# A helical minibinder against a transcriptional repressor from the Patescibacteria group

The surface that the binder covers on this Patescibacteria group transcriptional repressor centres on a hydrophobic loop, flanked by helices rich in arginine and lysine, with a strand at one edge.

The target sequence is: MILDKKKVEQNRKSTRLTAQKKTILASIRRFWPIHPTPQMVFRSVKKKIPNISLGTVYRNVNSLRVSGYIEEITIPDEPSRLDSRVDDHFHFRCEHCGEIADVENPKLIRLAKQTLKEKGYLAMRSNLMYSGLCQKCRKNKASVAIECCAHGKMKTELPRLKKNCQLCNFEEECSYHTIK

The starting design, a minibinder of 63 residues, is: MSLLERVERELYKYQERFMKYIRENGPDIDVDDFFETSDEFTEEQRRRRRRLQELRERLLEEQ

Helix 1 of the binder lies along the target loop formed by W32, P33 and I34. Helix 2 faces the target's R30, F31 and K47, while helix 3 meets its R29, R30 and W32. All structures and binding changes described here are computational predictions rather than experimental observations. Each step makes one mutation in the incumbent, the best design so far, and a mutation is carried forward only if it improves predicted binding.

## The binder residues around target W32

The first step, R56Y, alters a helix 3 arginine that hydrogen bonds to the backbone of target R29 and rests against target W32. With the incumbent as reference, predicted affinity decreases. Tyrosine still contacts W32 but makes no bond to R29, and binder Q53 loses its own hydrogen bond to the backbone of target R30. Aromatic packing apparently cannot make up for these polar contacts.

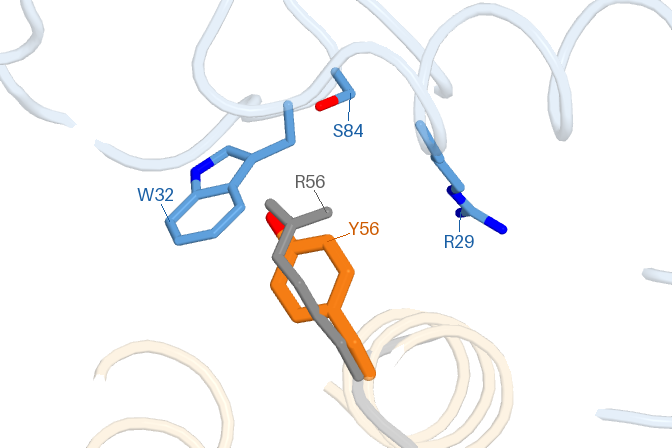
R56Y is shown with the old side chain in gray, the new one in orange, and target residues R29, W32 and S84 in blue. Throughout, dashed lines are the polar contacts of just the one model drawn; only those that persist from model to model count as bonds in the text.

R56Q replaces the same arginine, with its links to R29 and W32, by a neutral amide. Carrying it, the binder is predicted to form a far weaker interaction than the incumbent does. The variant cannot be placed reliably on the target, so its contacts are unknown. Glutamine can donate hydrogen bonds, but it may lack the reach needed here.

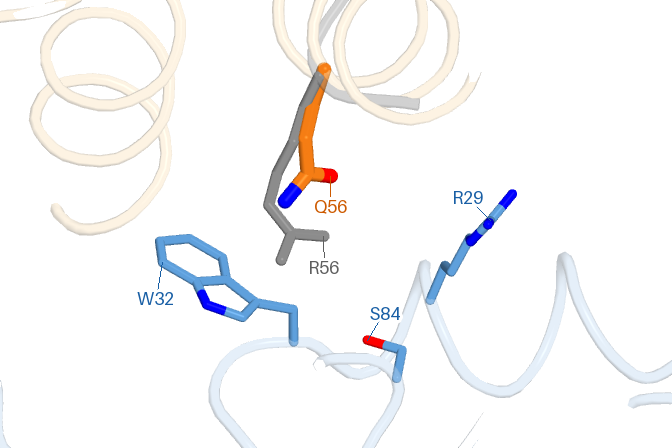
The R56Q variant is laid onto the incumbent's pose beside target R29, W32 and S84.

On helix 1, L11R changes a leucine that lies against target W32. In silico, the variant's affinity declines steeply relative to the incumbent. No dependable binding geometry emerges. A plausible reading is that a flexible, charged side chain substitutes poorly for a compact hydrophobic one beside the indole ring.

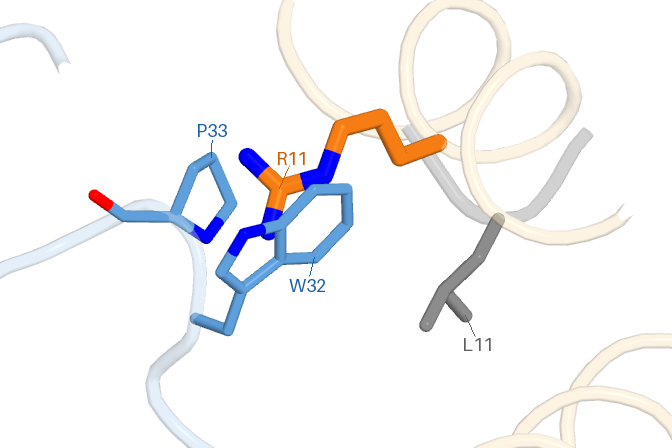
The L11R variant is superimposed on the incumbent's pose, with target W32 and P33 drawn.

The neighbouring binder tyrosine, which covers both W32 and P33 of the target, is the site of Y12N. Modelled affinity following this mutation decreases greatly. Asparagine keeps contact with W32 but no longer reaches P33, which suggests that the position needs a side chain large enough to span the tryptophan and the proline.

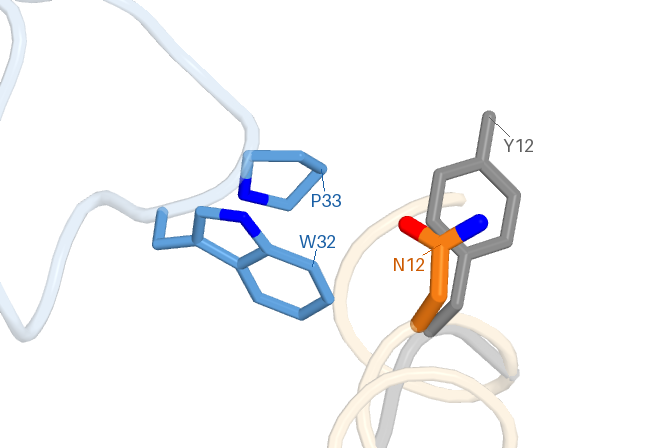
Y12N appears alongside target W32 and P33.

## The basic helices and the adjoining loop

E54D shortens a helix 3 glutamate that has no persistent contact with the target. The resulting binder forms a stronger computed interaction than the incumbent, and it becomes the new incumbent. D54 makes a salt bridge with target R30. Because the charge is unchanged, the benefit is probably geometric: with one methylene fewer, aspartate has less freedom and may hold its carboxylate where the arginine can meet it.

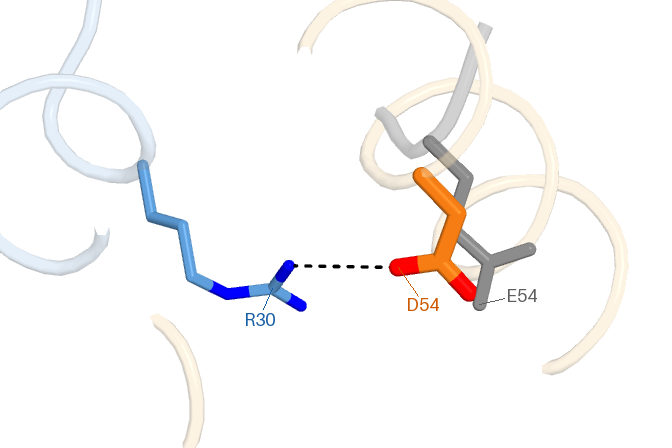
E54D is shown with target R30.

On this background, R56V puts a small, branched residue in place of the arginine that engages target W32 and the R29 backbone. The variant's predicted affinity falls far below the incumbent's, and its placement on the target is uncertain. Valine has no side-chain hydrogen bond donor, has little reach and is a poor helix former, any of which could contribute.

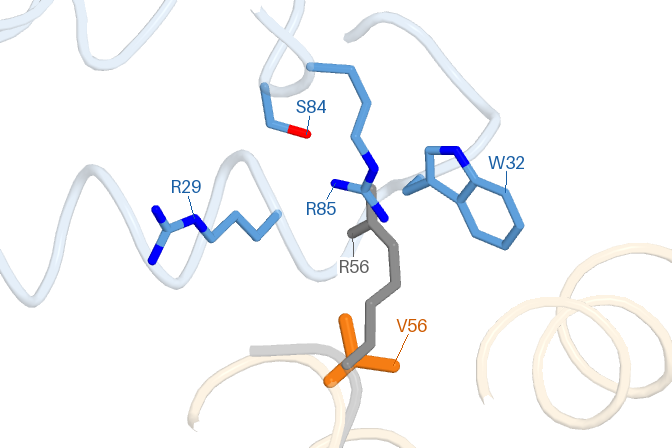
R56V is drawn with target R29, W32, S84 and R85.

In helix 2, D32K reverses the charge of an aspartate that forms a salt bridge with target R30. Against the incumbent, computed affinity decreases sharply. The lysine only grazes target K48, the salt bridge is gone, and the backbone of binder P27 loses its hydrogen bond to target R43. The likely cost is the removal of a favourable ion pair, perhaps compounded by bringing positive charge to a basic surface.

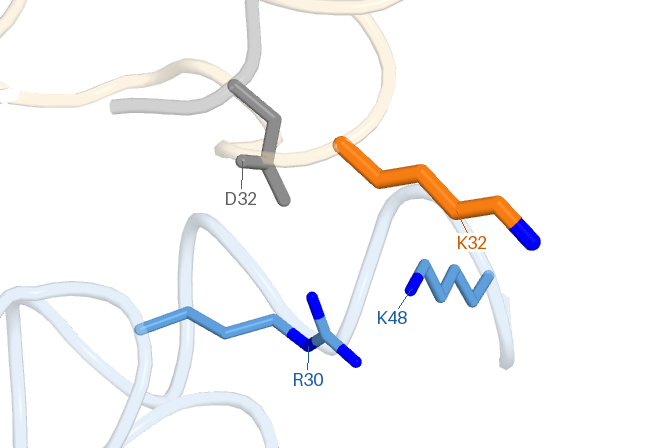
D32K is shown with target R30 and K48.

I22Q alters a helix 1 isoleucine that only brushes target I34. With this mutation, the modelled interaction is weaker than the incumbent's. Glutamine finds no lasting partner, and the binder shifts on the target. Binder M19, D30 and V31 gain contacts with target E99, K47 and I34, respectively, but binder Q15 loses its packing against W32 and its hydrogen bonds to the R30 and W32 backbones. The isoleucine may therefore help to position helix 1, despite its marginal direct contact.

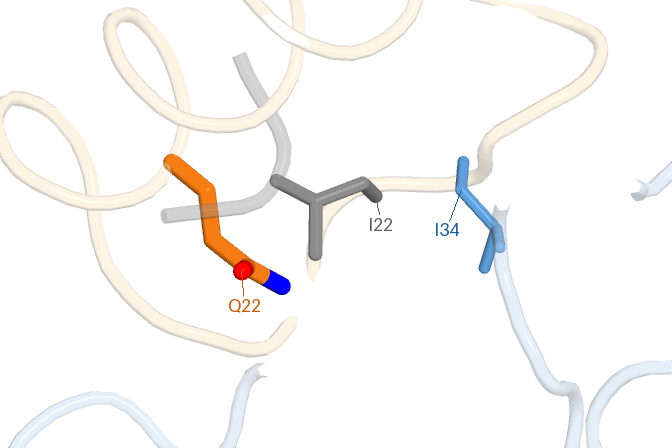
I22Q appears with target I34.

## Helices 1 and 3 along target A26 to W32

E8M exchanges a binder glutamate that rests on target W32 for a hydrophobic residue of similar length. In silico, affinity drops far below that of the incumbent. Methionine also rests on W32, so the contacts do not explain the loss. One possibility is that the glutamate's charge is useful at longer range on this basic target.

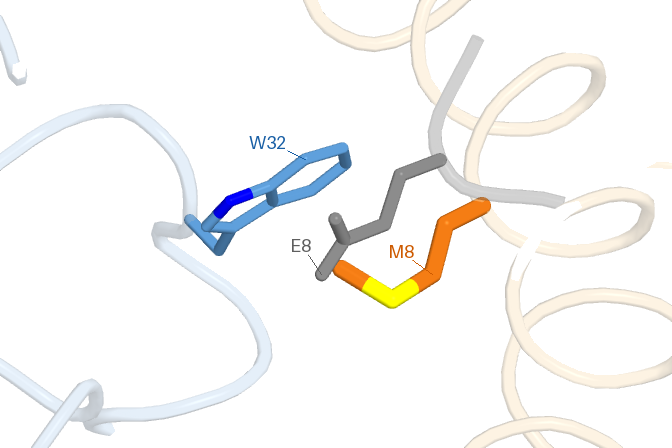
E8M is shown beside target W32.

R56K keeps the positive charge of the arginine that contacts target W32 and bonds to the R29 backbone. Predicted affinity after the exchange decreases greatly. Lysine makes only a glancing contact with W32 and no backbone bond. The hydrogen bond from binder Q53 to target R30 also disappears, as does the salt bridge from binder E61 to target R29. Charge alone seems insufficient, which points to the flat, hydrogen-bonding guanidinium group as the useful feature.

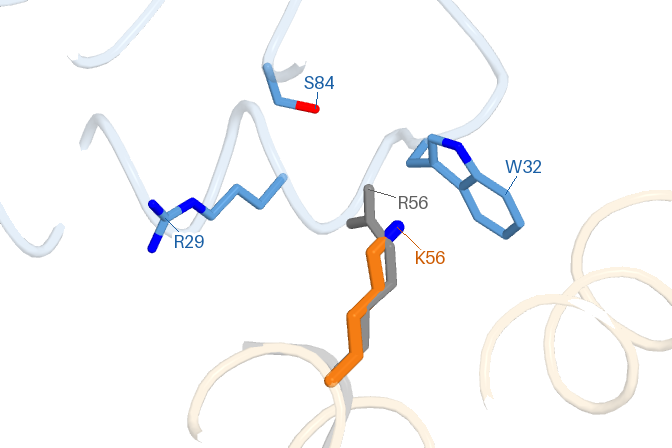
R56K is drawn with target R29, W32 and S84.

The adjacent binder glutamate, which in the incumbent forms a salt bridge with target R30, is neutralised by E57Q. Carrying it, the binder is expected to interact far more weakly than the incumbent. Glutamine lies against target A26 and no longer pairs with R30. Since the two side chains are almost the same shape, the missing charge is the most likely cause.

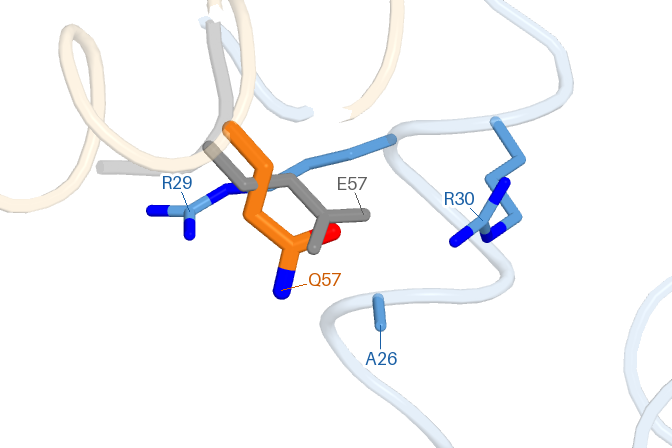
E57Q appears with target A26, R29 and R30.

R56H places an imidazole where arginine spans target W32 and the R29 backbone. The variant's computed affinity declines steeply relative to the incumbent. Like tyrosine, histidine retains the W32 contact without the backbone hydrogen bond. This supports the inference that the position must supply packing and a well-placed donor together.

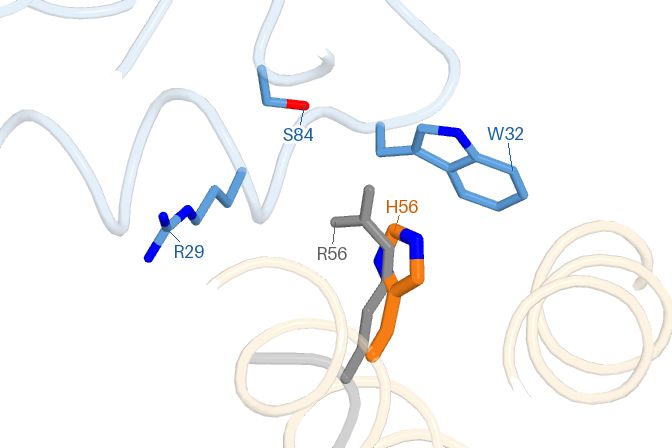
R56H is shown with target R29, W32 and S84.

Q53I changes a helix 3 glutamine that lies against target R30 and hydrogen bonds to its backbone. Predicted affinity is approximately maintained, and the incumbent stays in place. Isoleucine keeps the packing but cannot form the hydrogen bond. R30 also loses its contact with binder V31 and its salt bridges with binder D54 and E57. The contacts do not explain why these losses are tolerated, a caution against treating any one modelled salt bridge as indispensable.

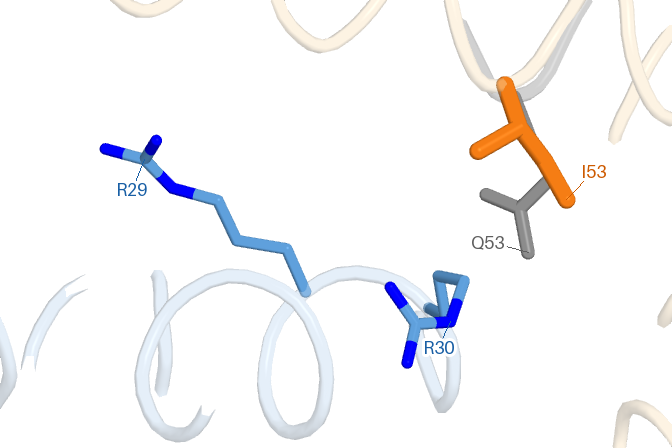
Q53I is drawn beside target R29 and R30.

## Acidic side chains on helices 1 and 2

D32L substitutes an uncharged, hydrophobic residue for the binder aspartate paired with target R30. The predicted interaction is far weaker than the incumbent's, and no reliable pose is obtained. Taken with D32K, this suggests that losing the carboxylate is costly even when no positive charge takes its place.

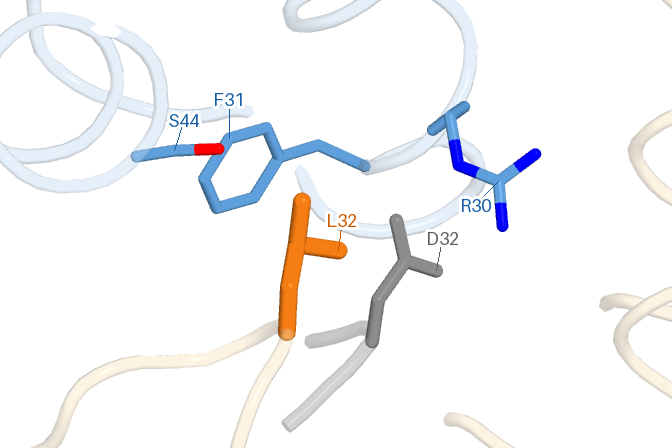
D32L is shown with target R30, F31 and S44.

E8R reverses the charge of the helix 1 glutamate that contacts target W32. In silico, the variant's affinity falls far short of the incumbent's. Arginine still touches W32 and also reaches target R85, bringing like charges together. Repulsion may contribute, but it cannot account for E8M. A preference for negative charge at this position would fit both results.

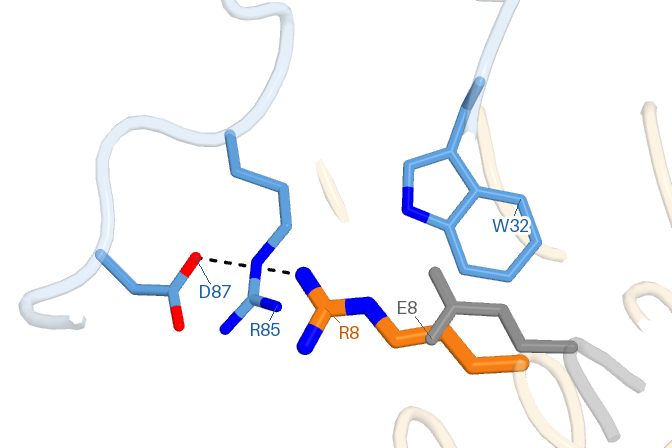
E8R appears with target W32, R85 and D87.

D33W introduces a bulky aromatic residue where a helix 2 aspartate lies against target K47 and forms a salt bridge with it. Relative to the incumbent, modelled affinity decreases. Tryptophan makes no consistent contact, and the binder moves. Binder D30 now pairs with K47, while binder D32 hydrogen bonds to target S44 and binder M19 touches target E99. As with I22Q, however, binder Q15 loses its backbone hydrogen bonds and its packing against W32. The new peripheral contacts apparently do not compensate for those lost at the centre.

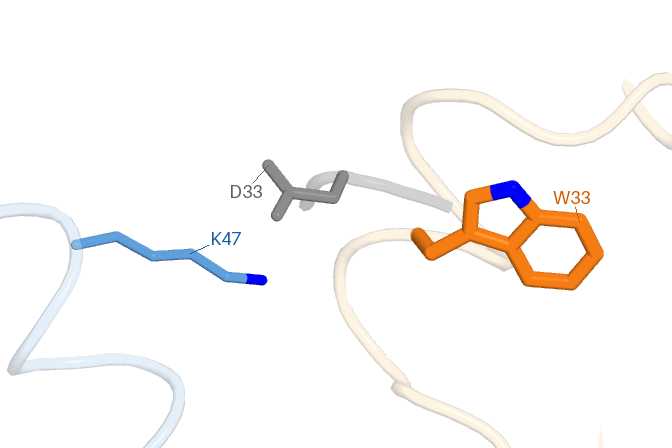
D33W is shown with target K47.

## Helix 1 over target P33 and I34

M19R alters a binder methionine that sits against target P33 and I34. Carrying it, the binder forms a stronger predicted interaction than the incumbent, and the mutation is retained. Arginine gives up P33, keeps I34 and extends to target E99, while binder E57 gains contact with target A26. Its aliphatic stem probably preserves some of the methionine's packing, and its charge may suit the acidic E99, although no salt bridge is modelled between them.

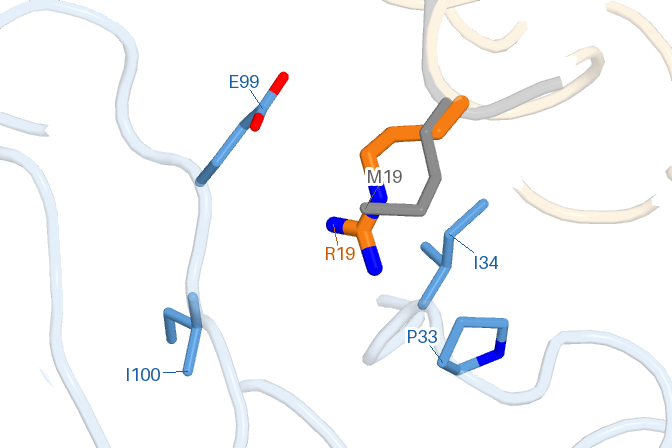
M19R is drawn with target P33, I34, E99 and I100.

In the new incumbent, Y12R replaces the tyrosine that covers target W32 and P33. The variant's computed affinity is on par with the incumbent's, so tyrosine is kept. Arginine contacts both target residues, as asparagine did not. Reach across the loop thus appears to matter more here than aromaticity.

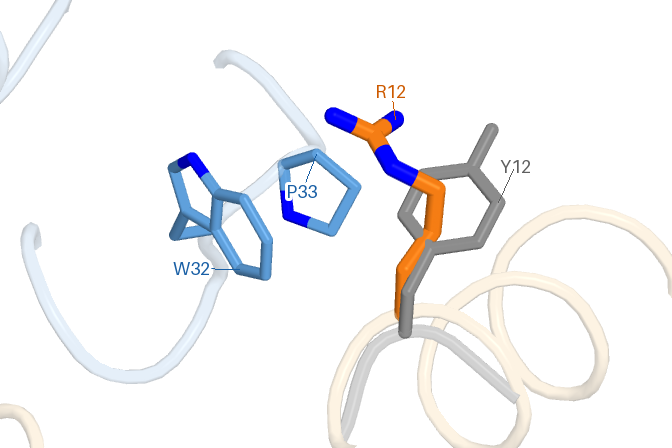
Y12R appears beside target W32 and P33.

## The interface as a whole

The best design overall is E54D/M19R, which is predicted to bind more strongly than the starting design and has a confidently modelled interface.

Its sequence is: MSLLERVERELYKYQERFRKYIRENGPDIDVDDFFETSDEFTEEQRRRRRRLQDLRERLLEEQ

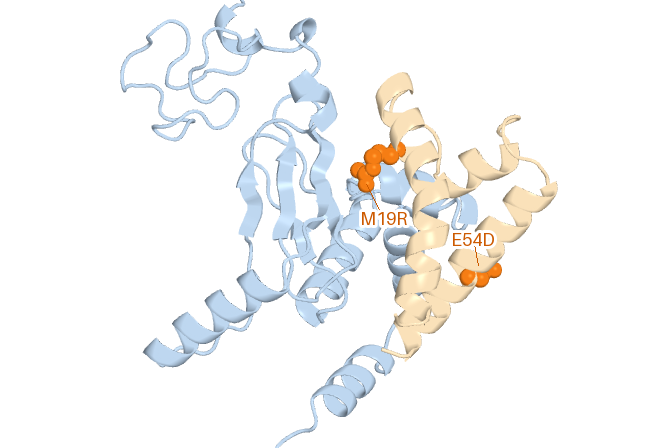
The whole final complex is shown with the target in pale blue, the binder in pale orange, and the E54D/M19R side chains as orange spheres.

The predictions favour a binder that surrounds target W32 and hydrogen bonds to the nearby backbone. Binder position 56 calls for arginine, which does both, and tyrosine, glutamine, valine, lysine and histidine all fall short. On helix 1, leucine is preferred to arginine at position 11, and glutamate to methionine or arginine at position 8. Position 12 accepts tyrosine or arginine, each long enough to cover target P33 as well. Toward target I34, isoleucine is preferred to glutamine at position 22, and arginine to methionine at position 19. Binder Q15 is never mutated, but both variants that shift the pose and break its contacts have weaker predicted binding.

Around this centre, the predictions favour acidic binder side chains facing the target's basic helices: D32, D54 and E57 toward R30, and D33 toward K47. Binder position 53 is more permissive, accepting glutamine or isoleucine. The changes to avoid are replacing R56, placing a charge at position 11, shortening the side chain at position 12, and removing the negative charge at positions 8, 32, 33 or 57.